A nanobody against a secretion sorting domain from Ignavibacteria

A surface built from β-strands and a loop poses a mixed chemical problem. Its nonpolar side chains must be covered, while any backbone groups and lysines buried along with them need partners to replace water. The site studied here belonged to a secretion system C-terminal sorting domain-containing protein from Ignavibacteria, and the binder was a nanobody. All structures and changes in binding came from computation, not experiment.

Target sequence: MDGDLESVTSAEVSCGTNATNKRNPGIEQIEPLEYSLENNYPNPFNPSTSISYSIREMGLVTLKIFDVLGREVSVLVNEMKEPGKYSINFDASKLSSGVYIYYINAGNFTSSKKMILTK

Starting nanobody: QVQLQESGGGLVQAGGSLRLSCAASGTILSSNSMGWYRQAPGKERELVAGIFADGDTFYADSVKGRFTISRDNAKNTVYLQMNSLKPEDTAVYYCAVPPGGRPPIRGYYDYWGQGTQVTVSS

Modelled complex:
């Protein structure tokens, strides 16, 4: 199903059925866009993980990967981004097992999190 | 006006324990990452441990399993519990805070404490 069965209600008889699904599917309302950096998934990972983030206002976004000694090991994003939610794959097949840090800078929003590579 | 105050250093026998504290003013530590670094005479300042704003931690290999970084949000204080101390752990220990959501890694720290001496005797 495809876009889901939008037949919201079968207007089947009488009435009691109507009452049972009074709560309409509009509950999943669009939440306001906020800046965020989410936990990567999977974590631990081997050798790939997905990093997701959200941008509230258009601007330059960088997403960088470091090891714990502060060495930059990758730059995943370095470009202007429109408001929206994003996901990007990080392939660490050439890195050693260990702790890595991902860091987003989107103007006034900055955030960093740990991820664990287990080969 | 971020200010960091380390305490808890001193002289201890090998195998012993110490707990360092880093109290902050001018910032809320629960919203920030923090790091502990150390510098022995004649050596570069090196990573000991870090804690992210979300509470995740990481450690230098040389202290993993012996040291624990933690945070007490009610006291706006970060701790370094140091167990099984060795003479090689002798150093001045510094806490540091990167501004905002920057990571607790080398190159991102703008605020450093003045340091507390830890001396581990044989």
């Amino acid at each position: 199903m495809d876009g889901d069965l939008e037949s919201v209600t079968s207007a089947e008889v009488s009435c009691g059925t109507n009452a049972t699904n009074k709560r309409n599917p509009g509950i999943e309302q669009i939440e306001p866009l906020e800046y965020s950096l989410e936990n990567n998934y999977p974590n631990p990972f081997n050798p790939s993980t997905s990093i997701s983030y959200s941008i509230r206002e258009m601007g330059l976004v960088t997403l960088k990967i470091f090891d714990v000694l502060g060495r930059e090991v990758s730059v995943l994003v370095n470009e202007m981004k429109e408001p929206g939610k994003y996901s990007i794959n990080f392939d660490a097949s050439k890195l050693s097992s260990g702790v890595y840090i991902y860091y987003i800078n989107a103007g006034n929003f900055t955030s960093s999190k740990k991820m664990i590579l287990t080969k | 006006q971020v200010q960091l105050q380390e305490s808890g250093g001193g002289l201890v026998q090998a195998g012993g324990s110490l707990r360092l504290s880093c109290a902050a003013s001018g910032t809320i530590l629960s919203s920030n990452s923090m790091g502990w670094y150390r510098q022995a005479p004649g050596k570069e300042r090196e990573l000991v441990a870090g804690i992210f704003a979300d509470g995740d931690t990481f450690y230098a290999d040389s202290v993993k399993g012996r040291f624990t970084i933690s945070r007490d949000n009610a006291k706006n204080t970060v701790y370094l519990q140091m167990n099984s101390l060795k003479p090689e752990d002798t150093a001045v220990y510094y806490c540091a805070v990167p501004p905002g959501g920057r990571p607790p890694i080398r190159g991102y720290y703008d605020y450093w404490g003045q340091g507390t001496q830890v001396t581990v005797s044989s």

Numbering runs sequentially along each chain and follows no antibody scheme. The nanobody's CDR2 lay against target Val68, Ile101 and the strand from Ser112 to Lys114. Its CDR3 reached target Phe66, Gly70, Tyr103, Thr110 and Ser112. Each mutant was made from the best design so far and compared with it.

The first edit was Ile105→Phe, at a CDR3 residue that rested on target Phe66 and Gly70. Predicted affinity decreased sharply, and no reliable bound arrangement emerged. A rigid ring may have been too bulky for a spot so close to the target's loop.

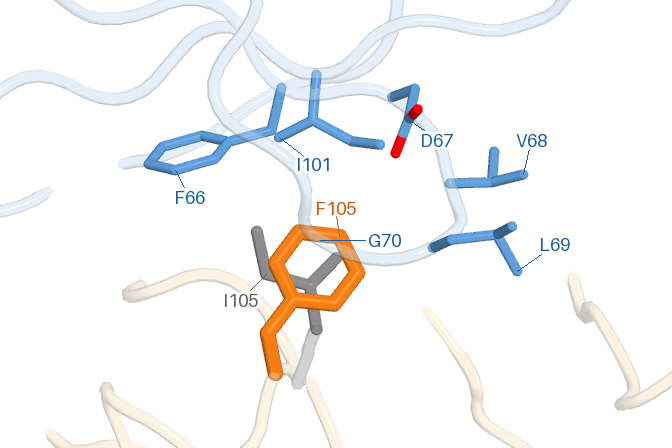
Ile105→Phe near target Phe66, Val68, Gly70 and Ile101, with the old side chain gray, the new one orange and target residues blue. Only one of the repeated predictions is pictured each time, with dashes for its possible hydrogen bonds; only those that persist from model to model count as bonds in the text.

Phe52→Gly + Gly101→Pro altered two loops. In CDR2, Phe52 had covered target Ile101, Ser112, Lys113 and Lys114, while in CDR3, Gly101 had hydrogen-bonded through its backbone to target Thr110 and Ser112. The mutant badly underperformed in silico and could not be placed with confidence. Either edit could have been responsible, since one removed a broad nonpolar surface and the other restricted the backbone and removed its amide hydrogen.

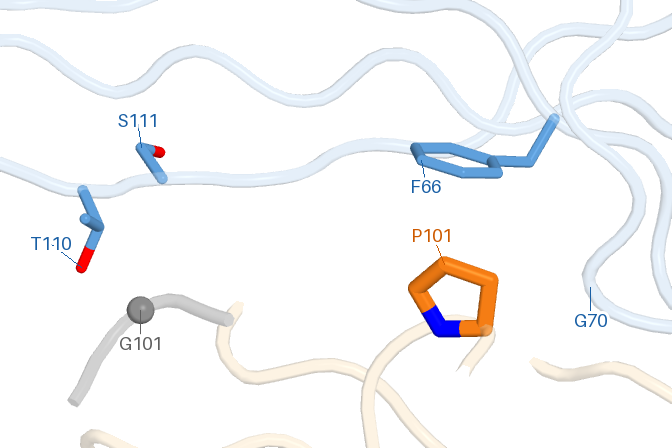
Gly101→Pro, overlaid on the earlier pose, near target Phe66, Gly70, Thr110 and Ser111.

Ile105→Thr returned to the residue over target Phe66 and Gly70. It was predicted to diminish binding greatly, leaving the pose uncertain. Threonine keeps isoleucine's branching but is shorter and polar, so it probably covered this patch poorly.

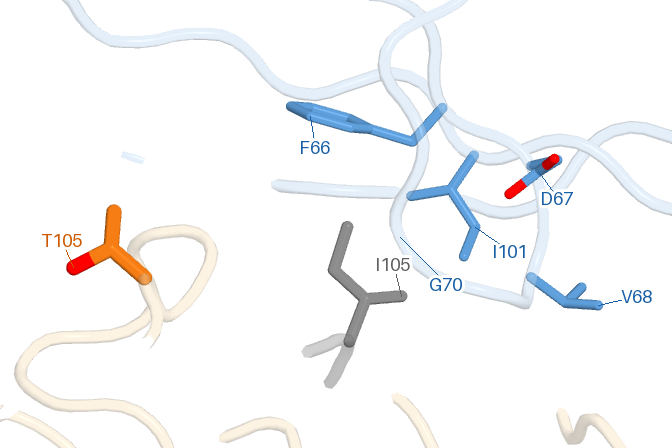
Ile105→Thr, overlaid on the earlier pose, near target Phe66, Val68, Gly70 and Ile101.

Tyr108→Ile changed a CDR3 residue that lay against target Phe66 and Tyr103. A steep decrease in predicted affinity followed, with no dependable model of the complex. A short, branched side chain presumably could not span the target's aromatic pair as a ring did.

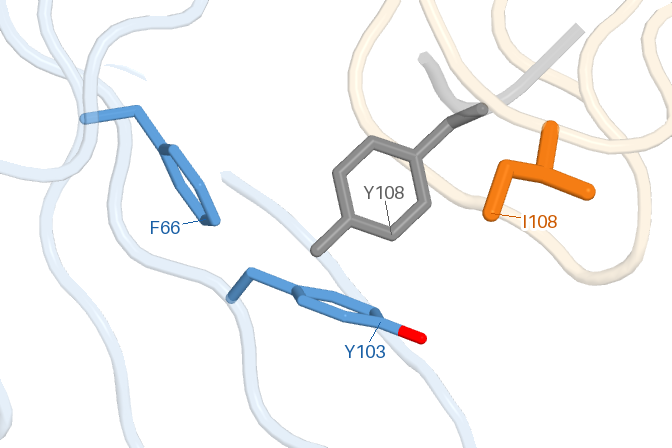
Tyr108→Ile, overlaid on the earlier pose, beside target Phe66 and Tyr103.

Tyr108→Phe addressed the same contact with target Phe66 and Tyr103. This mutant outperformed the starting nanobody in silico and became the best design so far. Phe108 kept both aromatic partners, and binder Pro103 gained contact with target Ile101. The ring appeared to be the useful part of tyrosine, whereas the hydroxyl may have been costly to remove from water.

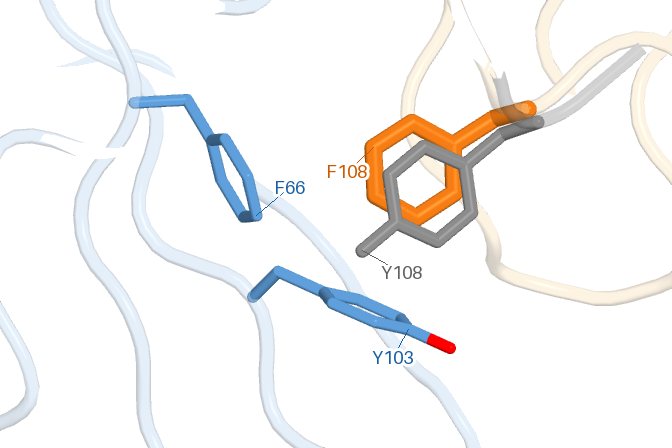
Tyr108→Phe beside target Phe66 and Tyr103.

Asp54→Gly + Phe58→His fell within CDR2, where Asp54 had formed a salt bridge with target Lys113 and Phe58 had leaned on target Val68. Predicted affinity decreased heavily, and the mutant found no convincing position. Losing the charge pair or setting a more polar ring against valine could each explain this.

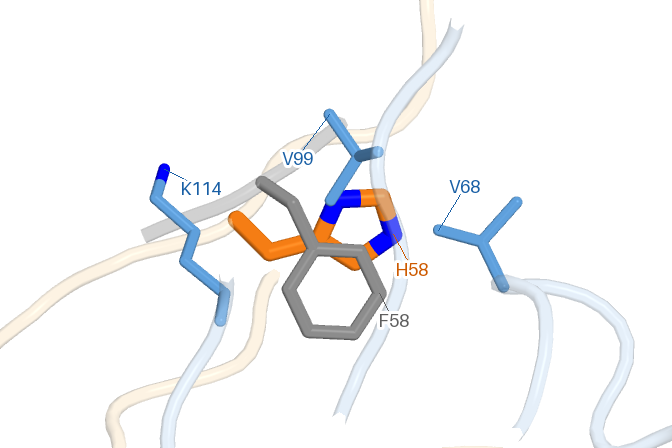
Phe58→His near target Val68, Val99 and Lys114.

Thr57→Ala concerned a CDR2 residue whose backbone hydrogen-bonded to target Lys114. The edit was predicted to boost binding and was carried forward. Ala57 made the same bond, which evidently did not need threonine's side chain, but the contacts did not explain the gain.

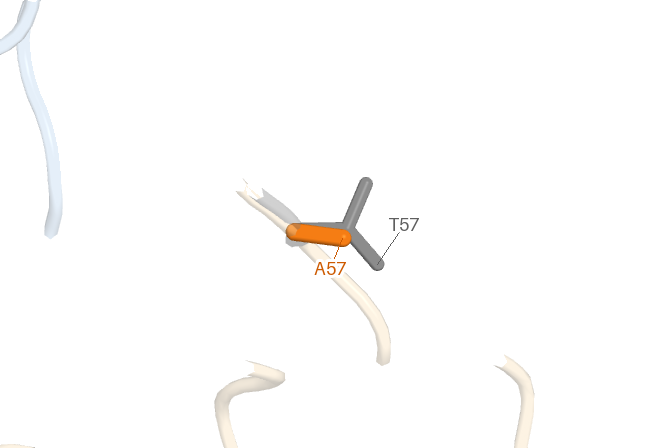
Thr57→Ala, with no target residue close enough to be drawn.

Ala53→Arg + Asp110→Lys changed a CDR2 and a CDR3 residue, neither in steady contact with the target. Predicted affinity increased, and both edits were kept. Binder Arg53 only grazed target Thr110, and binder Lys110 made no lasting contact. Added positive charge or altered loop shape might have helped, though neither edit could be credited alone.

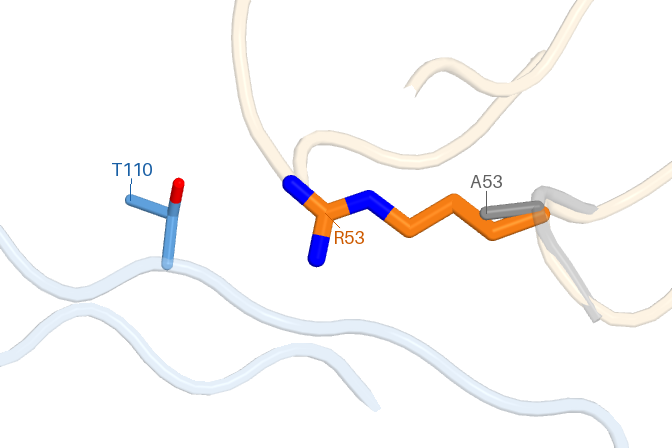
Ala53→Arg near target Thr110.

Pro103→Ala + Ile105→Thr came next. Binder Pro103 had sat on target Ile101, Tyr103 and Ser112, and Ile105 by now touched target Val68 as well as Phe66 and Gly70. The mutant underperformed in silico by a wide margin, without a trustworthy pose. Threonine at 105 had already been damaging alone, so the result said little about alanine at 103.

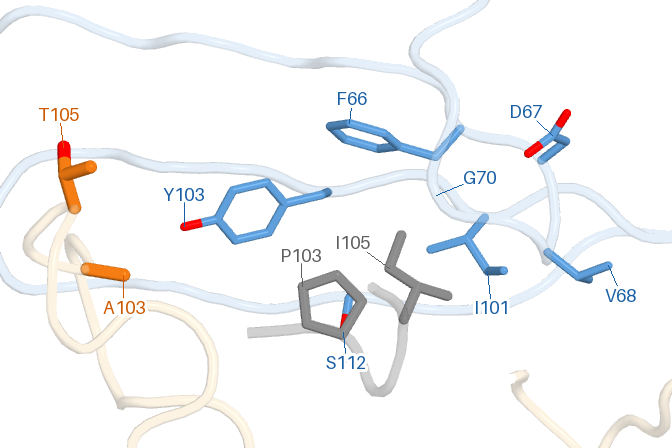
Pro103→Ala + Ile105→Thr, overlaid on the earlier pose, near target Phe66, Val68, Gly70, Ile101, Tyr103 and Ser112.

Ile105→Phe was then tried on the updated design, where the isoleucine met target Phe66, Val68 and Gly70. Once again it was predicted to diminish binding severely, and the complex was poorly defined. The edits accepted elsewhere had apparently made no room for a ring.

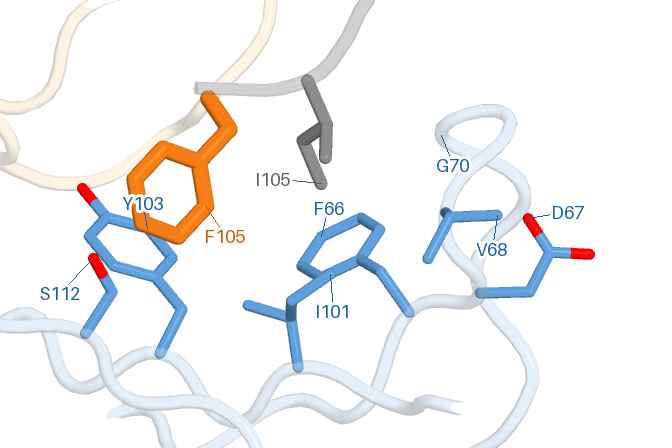
Ile105→Phe, overlaid on the earlier pose, near target Phe66, Val68, Gly70 and Ile101.

Gly101→Arg + Arg106→Leu changed the CDR3 glycine bonded to target Thr110 and Ser112, along with an arginine that brushed target Leu69 and Gly70. Predicted affinity decreased greatly. Arg101 lost the backbone hydrogen bonds and merely skimmed target Tyr103 and Thr110, while Leu106 stayed as peripheral as its predecessor. Binder Ile105 gained target Ile101, but binder Pro103 lost it, and binder Arg102 left target Tyr103. A side chain at 101 plausibly pushed the loop off the strand, although that edit was not isolated.

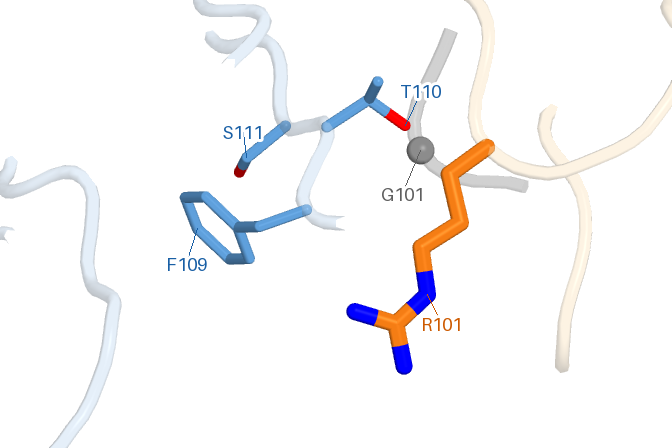
Gly101→Arg near target Phe109, Thr110 and Ser111.

In Asp54→Asn + Gly101→Glu, the aspartate had by then only a faint contact with target Lys113, and the glycine held its bonds to target Thr110 and Ser112. The pair strongly underperformed in silico and yielded no credible pose. Every replacement of binder Gly101 had accompanied a large predicted loss, suggesting a need for glycine's small size or flexibility, though a second edit was always present.

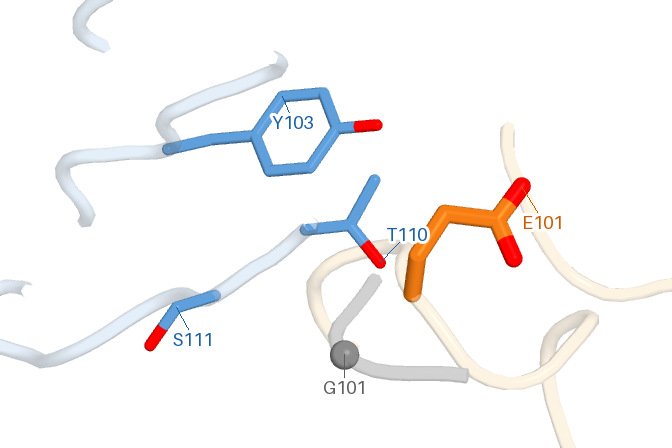
Gly101→Glu, overlaid on the earlier pose, near target Tyr103, Thr110 and Ser111.

Asp54→Ile + Pro103→Asp replaced the same lightly engaged aspartate near target Lys113 and the proline resting on target Ile101, Tyr103 and Ser112. The combination was predicted to diminish binding drastically, and its placement was unresolved. Burying a carboxylate on a largely nonpolar patch was a likely cost, but the loss of Asp54 could also have contributed.

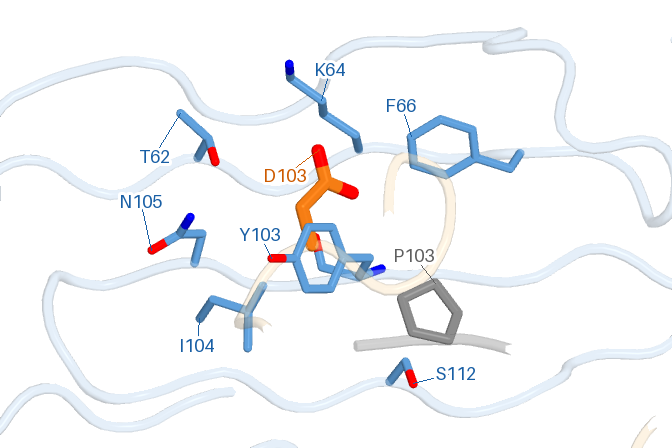
Pro103→Asp, overlaid on the earlier pose, near target Lys64, Phe66, Tyr103 and Ser112.

Ala57→Thr restored the original residue where the binder's backbone bonded to target Lys114. Predicted affinity was essentially unchanged, and alanine was retained. The bond persisted, binder Asp54 regained its salt bridge with target Lys113, and binder Phe58 lost contact with target Ile101. These shifts may have offset each other, and alanine's earlier advantage now looked modest or dependent on context.

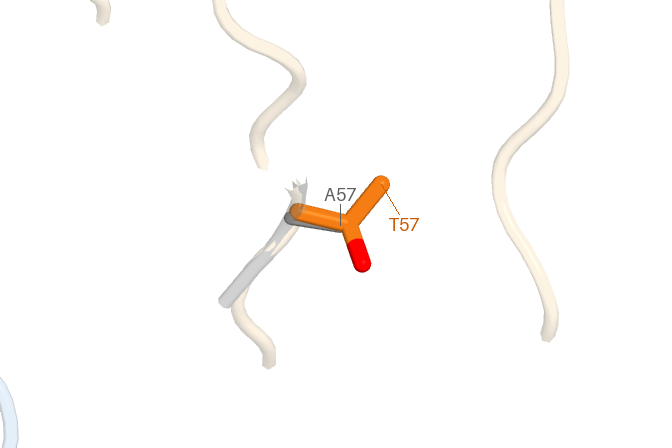
Ala57→Thr, with no target residue near enough to appear.

Ser31→Ile + Tyr109→Val changed a CDR1 and a CDR3 residue, both lacking steady target contacts. The mutant outperformed the best design so far in silico and replaced it. Neither new residue settled against the target, but binder Ile105 gained target Ile101, while binder Phe52 lost target Lys114. Any benefit was probably indirect, perhaps through loop positioning, and could not be assigned to either edit.

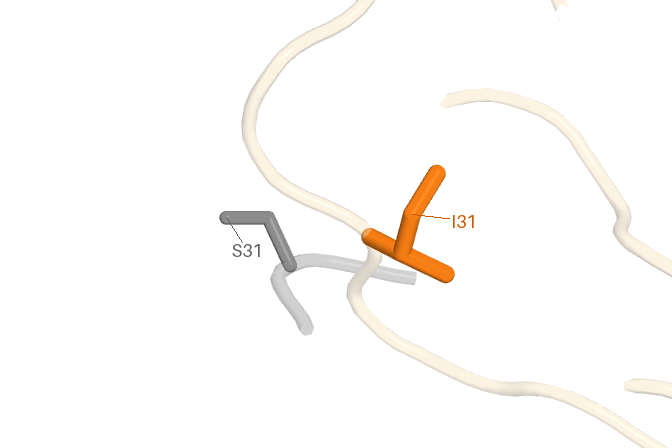
Ser31→Ile, with no target residue within drawing range.

Ala57→Thr + Ile105→Phe involved the backbone link to target Lys114 and the isoleucine now nestled among target Phe66, Val68, Gly70 and Ile101. Predicted affinity decreased sharply, with no secure pose. Phenylalanine was the likelier cause, since it had been harmful alone, whereas the return to threonine had been neutral.

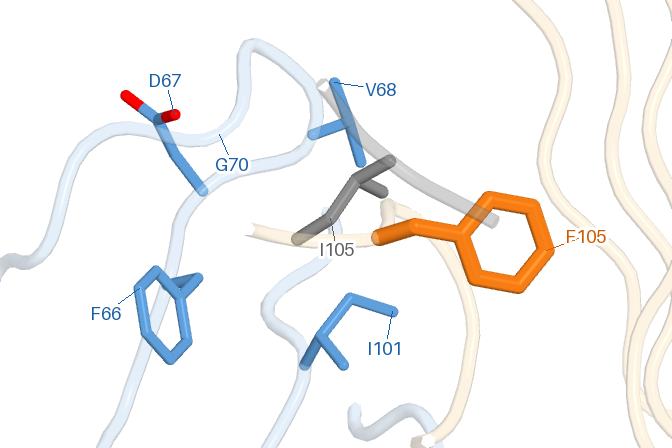
Ile105→Phe, overlaid on the earlier pose, among target Phe66, Val68, Gly70 and Ile101.

The best design overall carried Ser31→Ile + Ala53→Arg + Thr57→Ala + Tyr108→Phe + Tyr109→Val + Asp110→Lys. It far outperformed the starting nanobody in silico, and its interface was modelled with confidence.

Final nanobody: QVQLQESGGGLVQAGGSLRLSCAASGTILSINSMGWYRQAPGKERELVAGIFRDGDAFYADSVKGRFTISRDNAKNTVYLQMNSLKPEDTAVYYCAVPPGGRPPIRGFVKYWGQGTQVTVSS

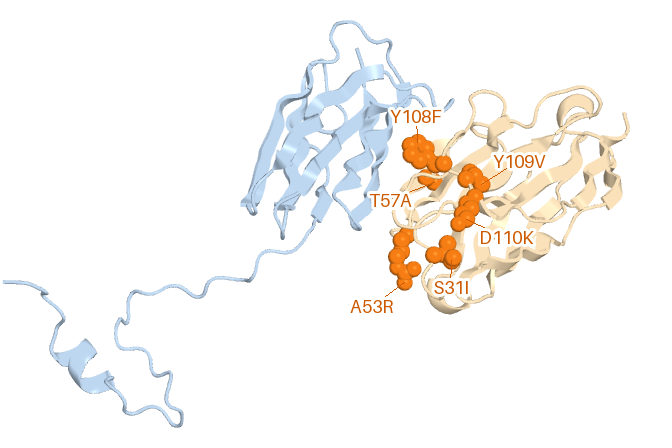
The final complex, with the target pale blue, the binder pale orange and side chains that differ from the start shown as orange spheres.

The predictions favored a closely fitted nonpolar surface joined to backbone hydrogen bonds. The clearest preferences were for isoleucine at binder position 105, over target Phe66, Val68, Gly70 and Ile101, and phenylalanine at 108, against target Phe66 and Tyr103. Phenylalanine or threonine at 105 and isoleucine at 108 were strongly disfavored.

On the less direct evidence of paired edits, the predictions also favored keeping binder Gly101 for its backbone bonds to target Thr110 and Ser112, Pro103 over target Ile101 and Tyr103, and the rings of Phe52 and Phe58 over target Ile101 and its neighbors. Binder Asp56 paired with target Lys114 in the final model but was never varied, and position 57 bonded to that lysine as either alanine or threonine. The changes to avoid were those that crowded the backbone contact with the target strand, removed nonpolar cover or brought polar groups into the hydrophobic center.